# Designing a nanobody against a DUF4426 domain-containing protein

The target is a DUF4426 domain-containing protein from Pseudomonadaceae.

Target sequence: MKNLLTAVLAACLSFALPAQAEQAKQLGDYKVHYSAFNSTFLQPDTAAATGLVRGKQTGVLNIAVQKDGKAVAAIVGGEAKDLLSKVQPLTFKEIREGEAVYYLAQFTHDKRETLTFTVRVQGIGDDAVQQFTFNQEFFAAE

Starting nanobody, numbered sequentially along the chain: QVQLQESGGGLVQPGGSLRLSCAASGTISPINRMGWYRQAPGKERELVASIIAKILKLYAESVEGRFTISRDNVKNTLYLQMNSLKPEDTAMYYCRDEYDGSWGQGTQVTVSS

The two are predicted to dock like this:
Amino acid sequence: MKNLLTAVLAACLSFALPAQAEQAKQLGDYKVHYSAFNSTFLQPDTAAATGLVRGKQTGVLNIAVQKDGKAVAAIVGGEAKDLLSKVQPLTFKEIREGEAVYYLAQFTHDKRETLTFTVRVQGIGDDAVQQFTFNQEFFAAE
Amino acid sequence: QVQLQESGGGLVQPGGSLRLSCAASGTISPINRMGWYRQAPGKERELVASIIAKILKLYAESVEGRFTISRDNVKNTLYLQMNSLKPEDTAMYYCRDEYDGSWGQGTQVTVSS
Repeated sequence: MKNLLTAVLAACLSFALPAQAEQAKQLGDYKVHYSAFNSTFLQPDTAAATGLVRGKQTGVLNIAVQKDGKAVAAIVGGEAKDLLSKVQPLTFKEIREGEAVYYLAQFTHDKRETLTFTVRVQGIGDDAVQQFTFNQEFFAAE
Repeated sequence: QVQLQESGGGLVQPGGSLRLSCAASGTISPINRMGWYRQAPGKERELVASIIAKILKLYAESVEGRFTISRDNVKNTLYLQMNSLKPEDTAMYYCRDEYDGSWGQGTQVTVSS
């Protein structure tokens, strides 16, 4: 008697499209999404609605905090540092749109410059402040 | 991960308009960044527009003033209104949830006389 156990061979077509870089850090119970970009990516009416200023050497850092998959408010602070350790403190403005809450800060950069960002997050009602760093290169907008 | 499905592509003459839709199979948080990308033959996929909530909208320079991104959080649907279309806008257009990395399957836009 031939015992041919047929292994179920599901042809899993793994499309090797690389996941685009998800910019997030897990800080304890919080997932913190971050995105930094040149302010010229904003149309003028979007910049006005968010109180942001467009400039060729002006950037925006967006921070959004999640807990259990839901947007949560937090105390958000931080700084940008250049390669010579010169520090720009970041002032975050809270934006609320219904259930959404996120934070925007502006910074300046040279024509071509790598900045190191330190982001500090304290959940509402928490004693602990948690932080992370990331680097990003910026170019002056045309 | 949610599943995303684009629609609304097609053939259009230069100067024409199309509205793309991206329907999600599940609830997407209002803070999730959603994006439209495009890929022309022989080129790399590039960001066209992205949105967080309803206010923070970002556009590639090549489409500024012609394209408008929007979202309907009740319908879990992302939109791209494309006006003043040019032959250079011909591409496969993809929707993406930037926070979880999900992609749609794409919808073809062809701008030709």

All structures and effects on binding described here are computed rather than measured.

## Trial 1: Tyr99Gly

What happens when CDR3 loses an aromatic side chain?

Prediction: The variant is predicted to bind far better and becomes the reference. Tyr99 rests against target His33, whereas Gly99 makes a backbone hydrogen bond to target Lys31. In the binder's framework, Leu47 gains contact with target Phe41, and Glu61 with target Thr40 and Ala141. The benefit may come from this wider adjustment more than from glycine itself.

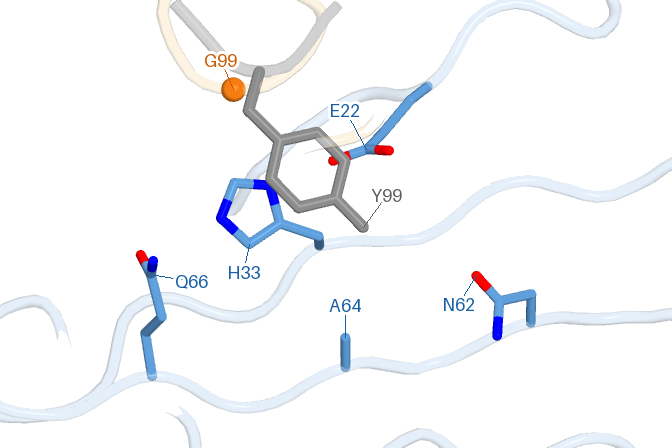
Tyr99Gly near target His33, Asn62 and Ala64, with the old side chain in gray, the new one in orange and target residues in blue. Only one of the repeated predictions is pictured each time, with dashes for its possible hydrogen bonds; the discussion ignores those that don't recur across predictions.

## Trial 2: Ile31Leu

Can leucine stand in for its isomer in CDR1?

Prediction: The substitution is predicted to be very harmful. Ile31 nestles against target Gln66, Ala71 and Ala100, while Leu31 finds no lasting partner. The two are similarly hydrophobic, so shape probably matters: isoleucine branches closer to the backbone. The reference keeps Ile31.

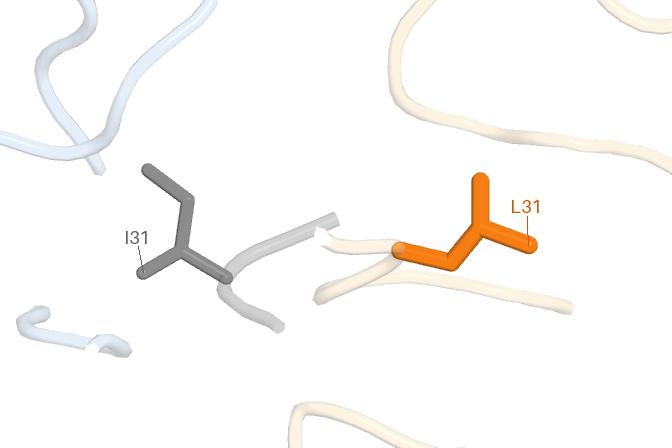
Ile31Leu, with the old binder laid onto the new pose and no target residue close enough to draw.

## Trial 3: Tyr59Gln, Glu98Val, Gly99Tyr and Asp100Ala

How does a CDR2 substitution fare alongside a rewritten CDR3?

Prediction: Predicted affinity is higher, and all four substitutions enter the reference. Gln59 keeps the backbone pairing with target Phe41 and adds a hydrogen bond to target Gln43, as its amide is well suited to do. Val98 touches target Glu22, as Glu98 does, and neither Asp100 nor Ala100 holds a contact. The restored Tyr99 trades the bond to target Lys31 for contact with target His33 and Ala64, so glycine is not essential.

Binder Asn32 also gains a hydrogen bond to target Gln66. Removing acidic side chains near target Glu22 may ease repulsion, but no single substitution can take the credit.

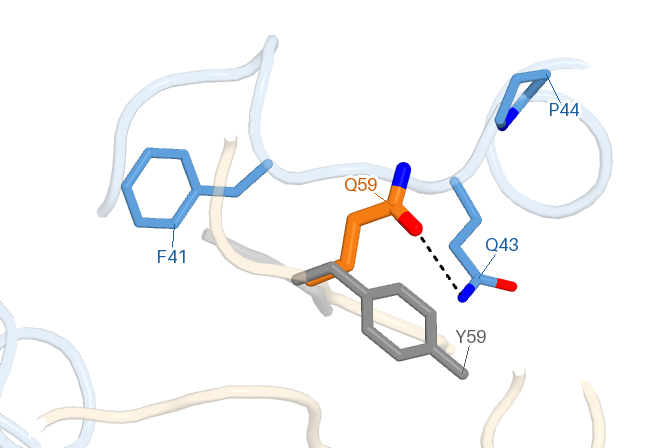
Tyr59Gln beside target Phe41, Gln43 and Pro44.

## Trial 4: Ile31Leu and Arg33Asp

What does Leu31 do when paired with a charge reversal in CDR1?

Prediction: The predicted effect is strongly negative, so the reference stands. Leu31 again loses the isoleucine's contacts. Arg33 hydrogen-bonds to target Asn62, whereas Asp33 bonds to target Tyr102. The nanobody shifts, breaking the link from its Asn32 to target Gln66. Since Ile31Leu is predicted to be harmful alone, the aspartate's share is unclear.

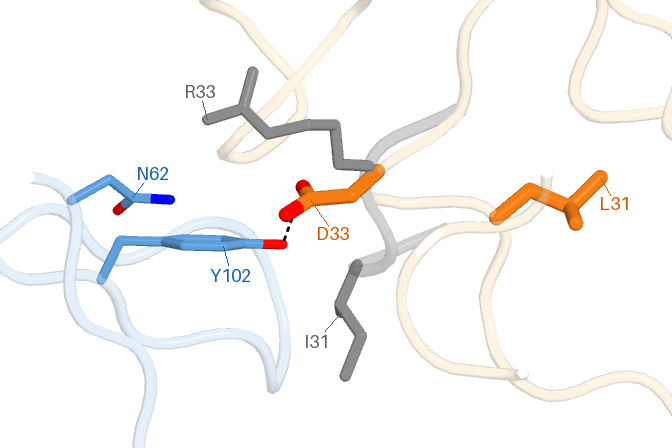
Ile31Leu and Arg33Asp near target Asn62 and Tyr102, with the old binder laid onto the new pose.

## Trial 5: Leu56Trp and Gln59Leu

How does CDR2 respond to more hydrophobic bulk?

Prediction: This pair is predicted to bind much worse and is dropped. Leu56 lies against target Tyr102 and Leu104, and Trp56 extends that reach to residues including target Phe37, Leu42 and Val60. Leu59 keeps its backbone pairing but has no amide to bond with target Gln43. Binder Lys57 also loses its salt bridge to target Asp45. The larger contact area apparently fails to make up for the lost polar interactions.

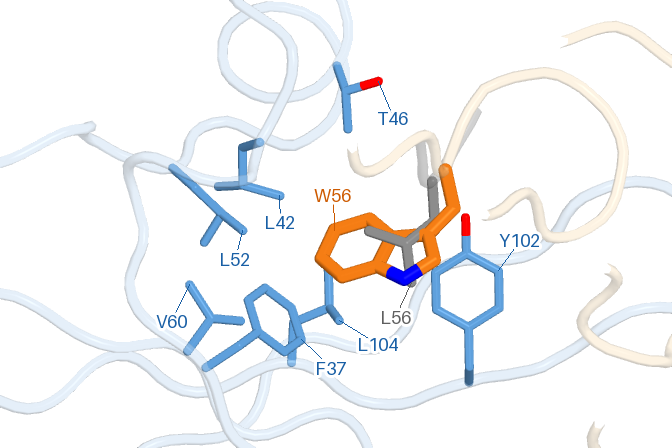
Leu56Trp among target Phe37, Leu42, Tyr102 and Leu104.

## Trial 6: Ile31Val and Lys54Trp

What follows from a smaller residue in CDR1 and a larger one in CDR2?

Prediction: The combination is predicted to be highly deleterious, and neither substitution is kept. Val31 retains target Gln66 and Ala71 and reaches Ala64, but loses Lys70, Glu99 and Ala100. Trp54 leans on target Glu97 without the backbone hydrogen bond that Lys54 makes. The pose moves, and binder Ile55 loses its bond to that glutamate too. Either loop could be responsible.

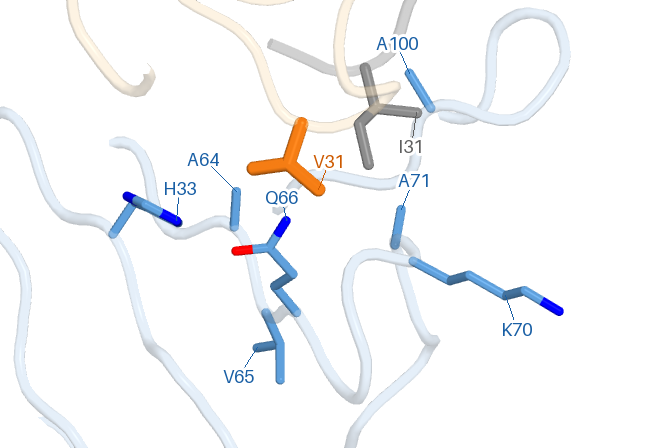
Ile31Val near target Ala64, Gln66, Ala71 and Ala100.

## Trial 7: Ile31Thr and Val98Tyr

How do hydroxyl-bearing side chains fare in CDR1 and CDR3?

Prediction: Predicted affinity is much lower, leaving the reference unchanged. Thr31 is branched like isoleucine but smaller and more polar. It keeps only target Ala100 from the old patch and picks up Tyr102. Tyr98 gives up the valine's contact with target Glu22 and merely grazes Ala21 and Gln23. The binder again shifts, suggesting that Ile31 helps hold it in place, although Tyr98 may contribute.

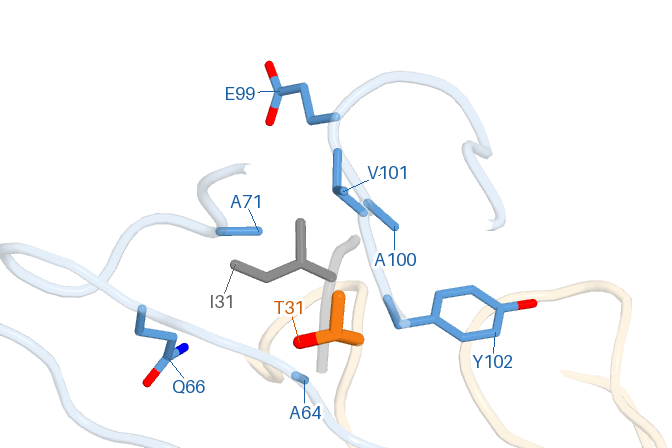
Ile31Thr near target Gln66, Ala100 and Tyr102.

## Trial 8: Lys54Arg and Leu58Asn

What is the effect of swapping a basic residue and adding an amide in CDR2?

Prediction: The variant is predicted to bind far worse and is set aside. Arg54 preserves the backbone bond to target Glu97. Leu58 sits against target Phe37 and Leu42, while Asn58 touches Phe37 and Phe41. A polar amide in these oily surroundings is the likelier culprit, though neither substitution is tested alone.

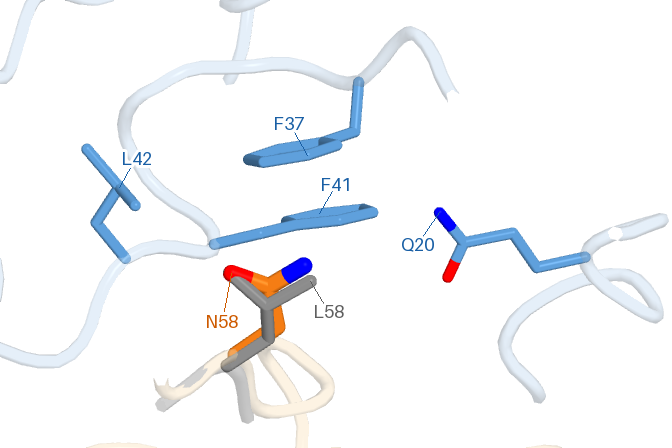
Leu58Asn beside target Phe37, Phe41 and Leu42.

## Trial 9: Arg33Leu

What happens with a hydrophobic residue at CDR1 position 33?

Prediction: The predicted effect is negative, and Arg33 stays. Leucine cannot make the arginine's hydrogen bond to target Asn62 and forms no persistent contact in its place. This trial alone cannot say whether the cost comes from the missing bond or from leucine suiting a polar site poorly.

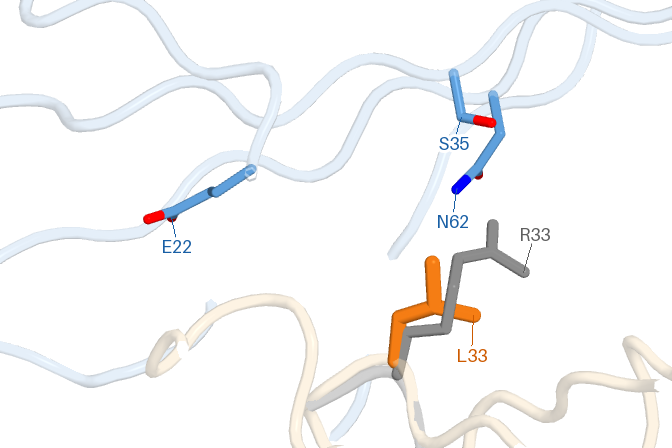
Arg33Leu near target Glu22, Ser35 and Asn62.

## Trial 10: Ile31Gln and Leu58Tyr

Can hydrogen-bonding side chains replace hydrophobic ones in CDR1 and CDR2?

Prediction: The pair is predicted to be harmful and is not carried forward. Gln31 bonds to the backbone of target Gly69 and Ala71 but loses contact with Gln66 and Glu99. Tyr58 bonds to target Ser35 and exchanges Leu42 for Phe41, while neighboring binder Gln59 lets go of target Gln43. The new bonds may not repay the cost of stripping water from these polar groups.

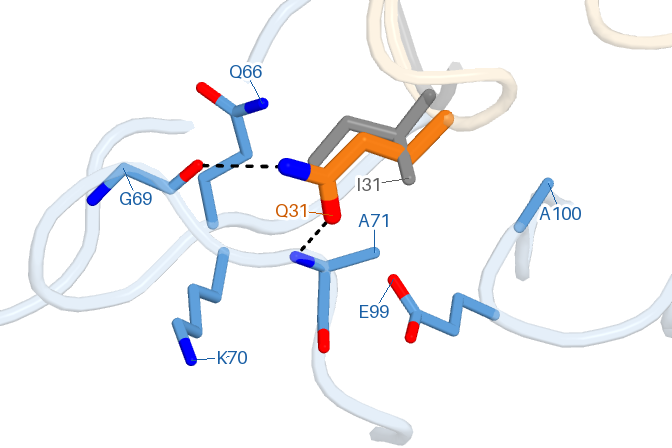
Ile31Gln beside target Gly69, Lys70, Ala71 and Ala100.

## Trial 11: Arg33Lys, Leu56Ile, Leu58Gly and Tyr99Thr

What happens when all three CDRs change together?

Prediction: Predicted affinity falls sharply, and the reference stands. The complex cannot be modelled reliably, so the new contacts are unknown. In the reference, Arg33 bonds to target Asn62, Leu56 and Leu58 cover the target's hydrophobic face, and Tyr99 meets target His33 and Ala64. Deleting the side chain at 58 plausibly hurts, but blame cannot be assigned.

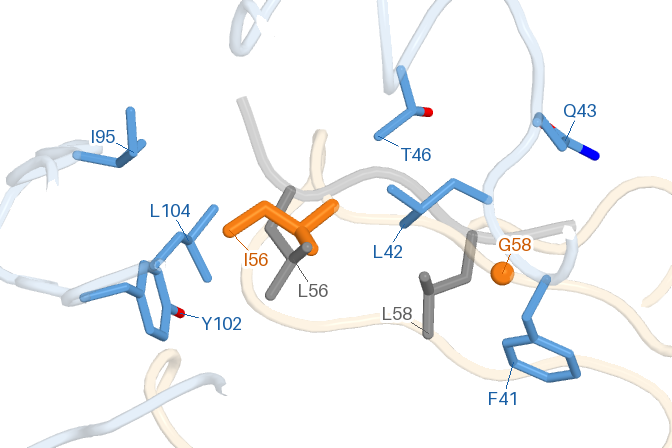
Leu56Ile and Leu58Gly near target Phe41, Leu42, Tyr102 and Leu104.

## Trial 12: Ser29Phe and Ile52Leu

How do an aromatic residue in CDR1 and an isomer swap in CDR2 fare?

Prediction: Together they are predicted to be beneficial, and both join the reference. Neither Ser29 nor Phe29 holds a target contact. Leu52 rests against target Tyr102 just as Ile52 does, and binder Leu56 gains contact with target Asn62. CDR2 may settle more snugly, but the contacts explain little here.

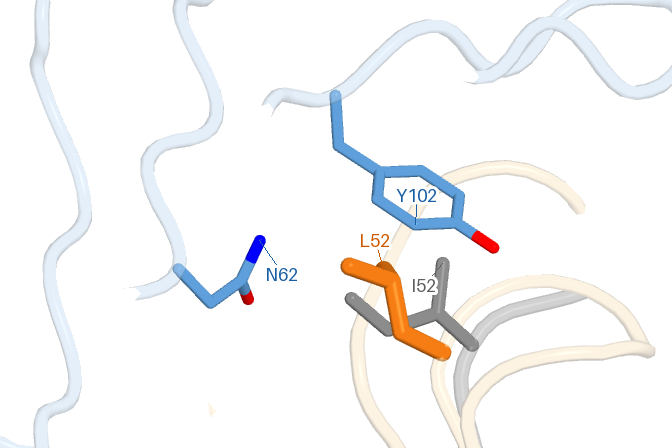
Ile52Leu beside target Asn62 and Tyr102.

## Trial 13: Ile55Thr and Leu58Ile

What do a hydroxyl and a repositioned branch do in CDR2?

Prediction: The pair is predicted to be neutral, so the reference is retained. Thr55 keeps the backbone bonds to target Thr46 and Glu97, replacing the isoleucine's nonpolar contact with Glu97 by a further hydrogen bond. Ile58 holds target Phe37 and Leu42 and adds Phe41. Both substitutions seem to preserve what matters, though opposing effects could cancel.

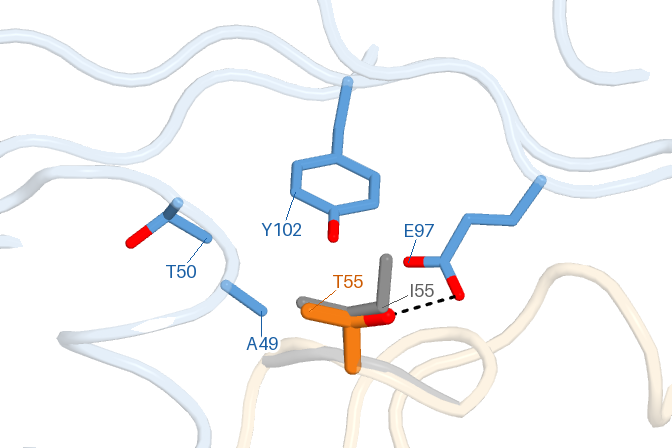
Ile55Thr near target Ala49, Thr50, Glu97 and Tyr102.

## Trial 14: Arg33Ala

What happens when CDR1 position 33 is trimmed to a methyl group?

Prediction: The substitution is predicted to be harmless, but brings no gain and is not adopted. The hydrogen bond to target Asn62 disappears, while binder Tyr99 gains contact with target Glu22. That bond therefore looks dispensable. Leucine's earlier penalty may reflect its nonpolar bulk, although it was tested on a different reference.

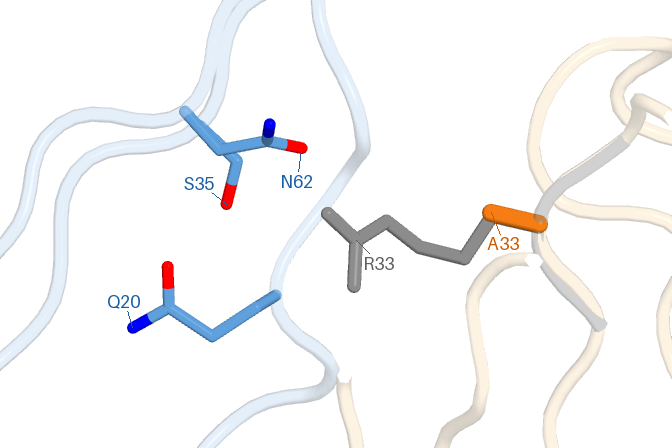
Arg33Ala near target Gln20, Ser35 and Asn62.

## Trial 15: Leu52Met, Leu56Arg, Val98Ile and Tyr99Phe

How does a new charge in CDR2 fare alongside three conservative substitutions?

Prediction: This variant is predicted to bind much worse and is discarded. No dependable binding arrangement emerges. In the reference, Leu52 and Leu56 both touch target Tyr102, Val98 has no lasting partner, and Tyr99 meets target His33 and Ala64. Placing the charge of Arg56 by target Leu104 is a plausible cause, but it is not isolated.

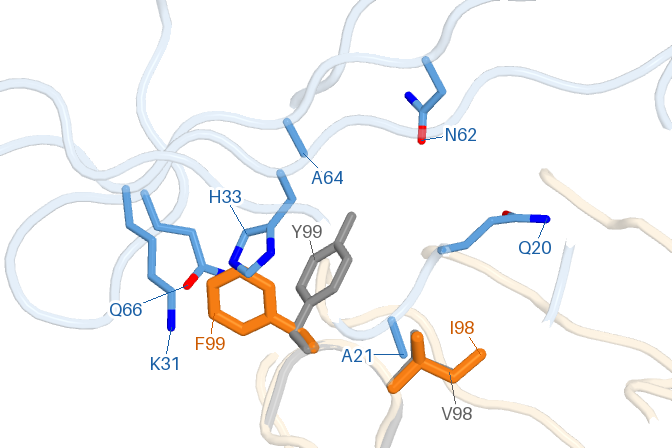
Tyr99Phe and Val98Ile near target Ala21, His33 and Ala64, with the variant laid onto the earlier design's pose.

## The final design

The best design comes from trial 12 and is predicted to bind far better than the start, with a confidently modelled interface. It carries Ser29Phe, Ile52Leu, Tyr59Gln, Glu98Val and Asp100Ala, and position 99 is back to tyrosine.

Final sequence: QVQLQESGGGLVQPGGSLRLSCAASGTIFPINRMGWYRQAPGKERELVASILAKILKLQAESVEGRFTISRDNVKNTLYLQMNSLKPEDTAMYYCRDVYAGSWGQGTQVTVSS

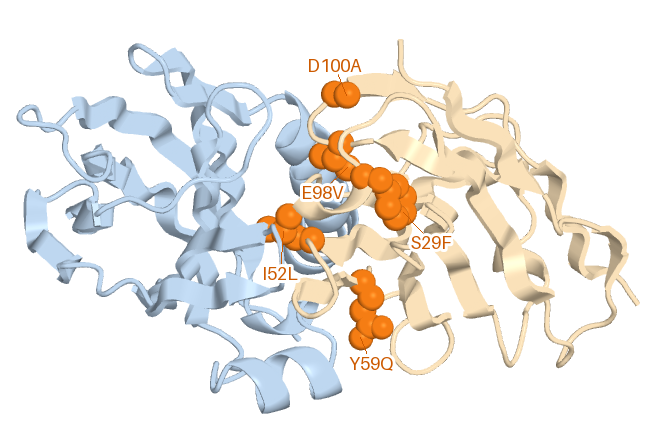
The final complex, with the target in pale blue, the binder in pale orange and side chains that differ from the start as orange spheres.

## What this target wants from a binder

The predictions favor isoleucine at binder position 31, against target Gln66, Ala71 and Ala100. Even leucine is predicted to be very harmful there.

CDR2 carries much of the modelled interface. The predictions favor medium-sized aliphatic side chains: Leu52 and Leu56 against target Tyr102, and leucine or isoleucine at 58 against target Phe37 and Leu42. Polar links surround them, from the backbone of binder residues 54 and 55 to target Glu97, from Lys57 to target Asp45, and from Gln59 to target Phe41 and Gln43.

Elsewhere there is more latitude. Binder position 33 accepts arginine or alanine, though leucine is disfavored. Position 99 accepts glycine or tyrosine depending on context, and the favored CDR3 lacks acids at 98 and 100.

The predictions argue against replacing Ile31 and, with less certainty because the substitutions came in groups, against a bulky or charged residue at 56 and a polar residue or glycine at 58. Extra contacts alone do not promise higher predicted affinity.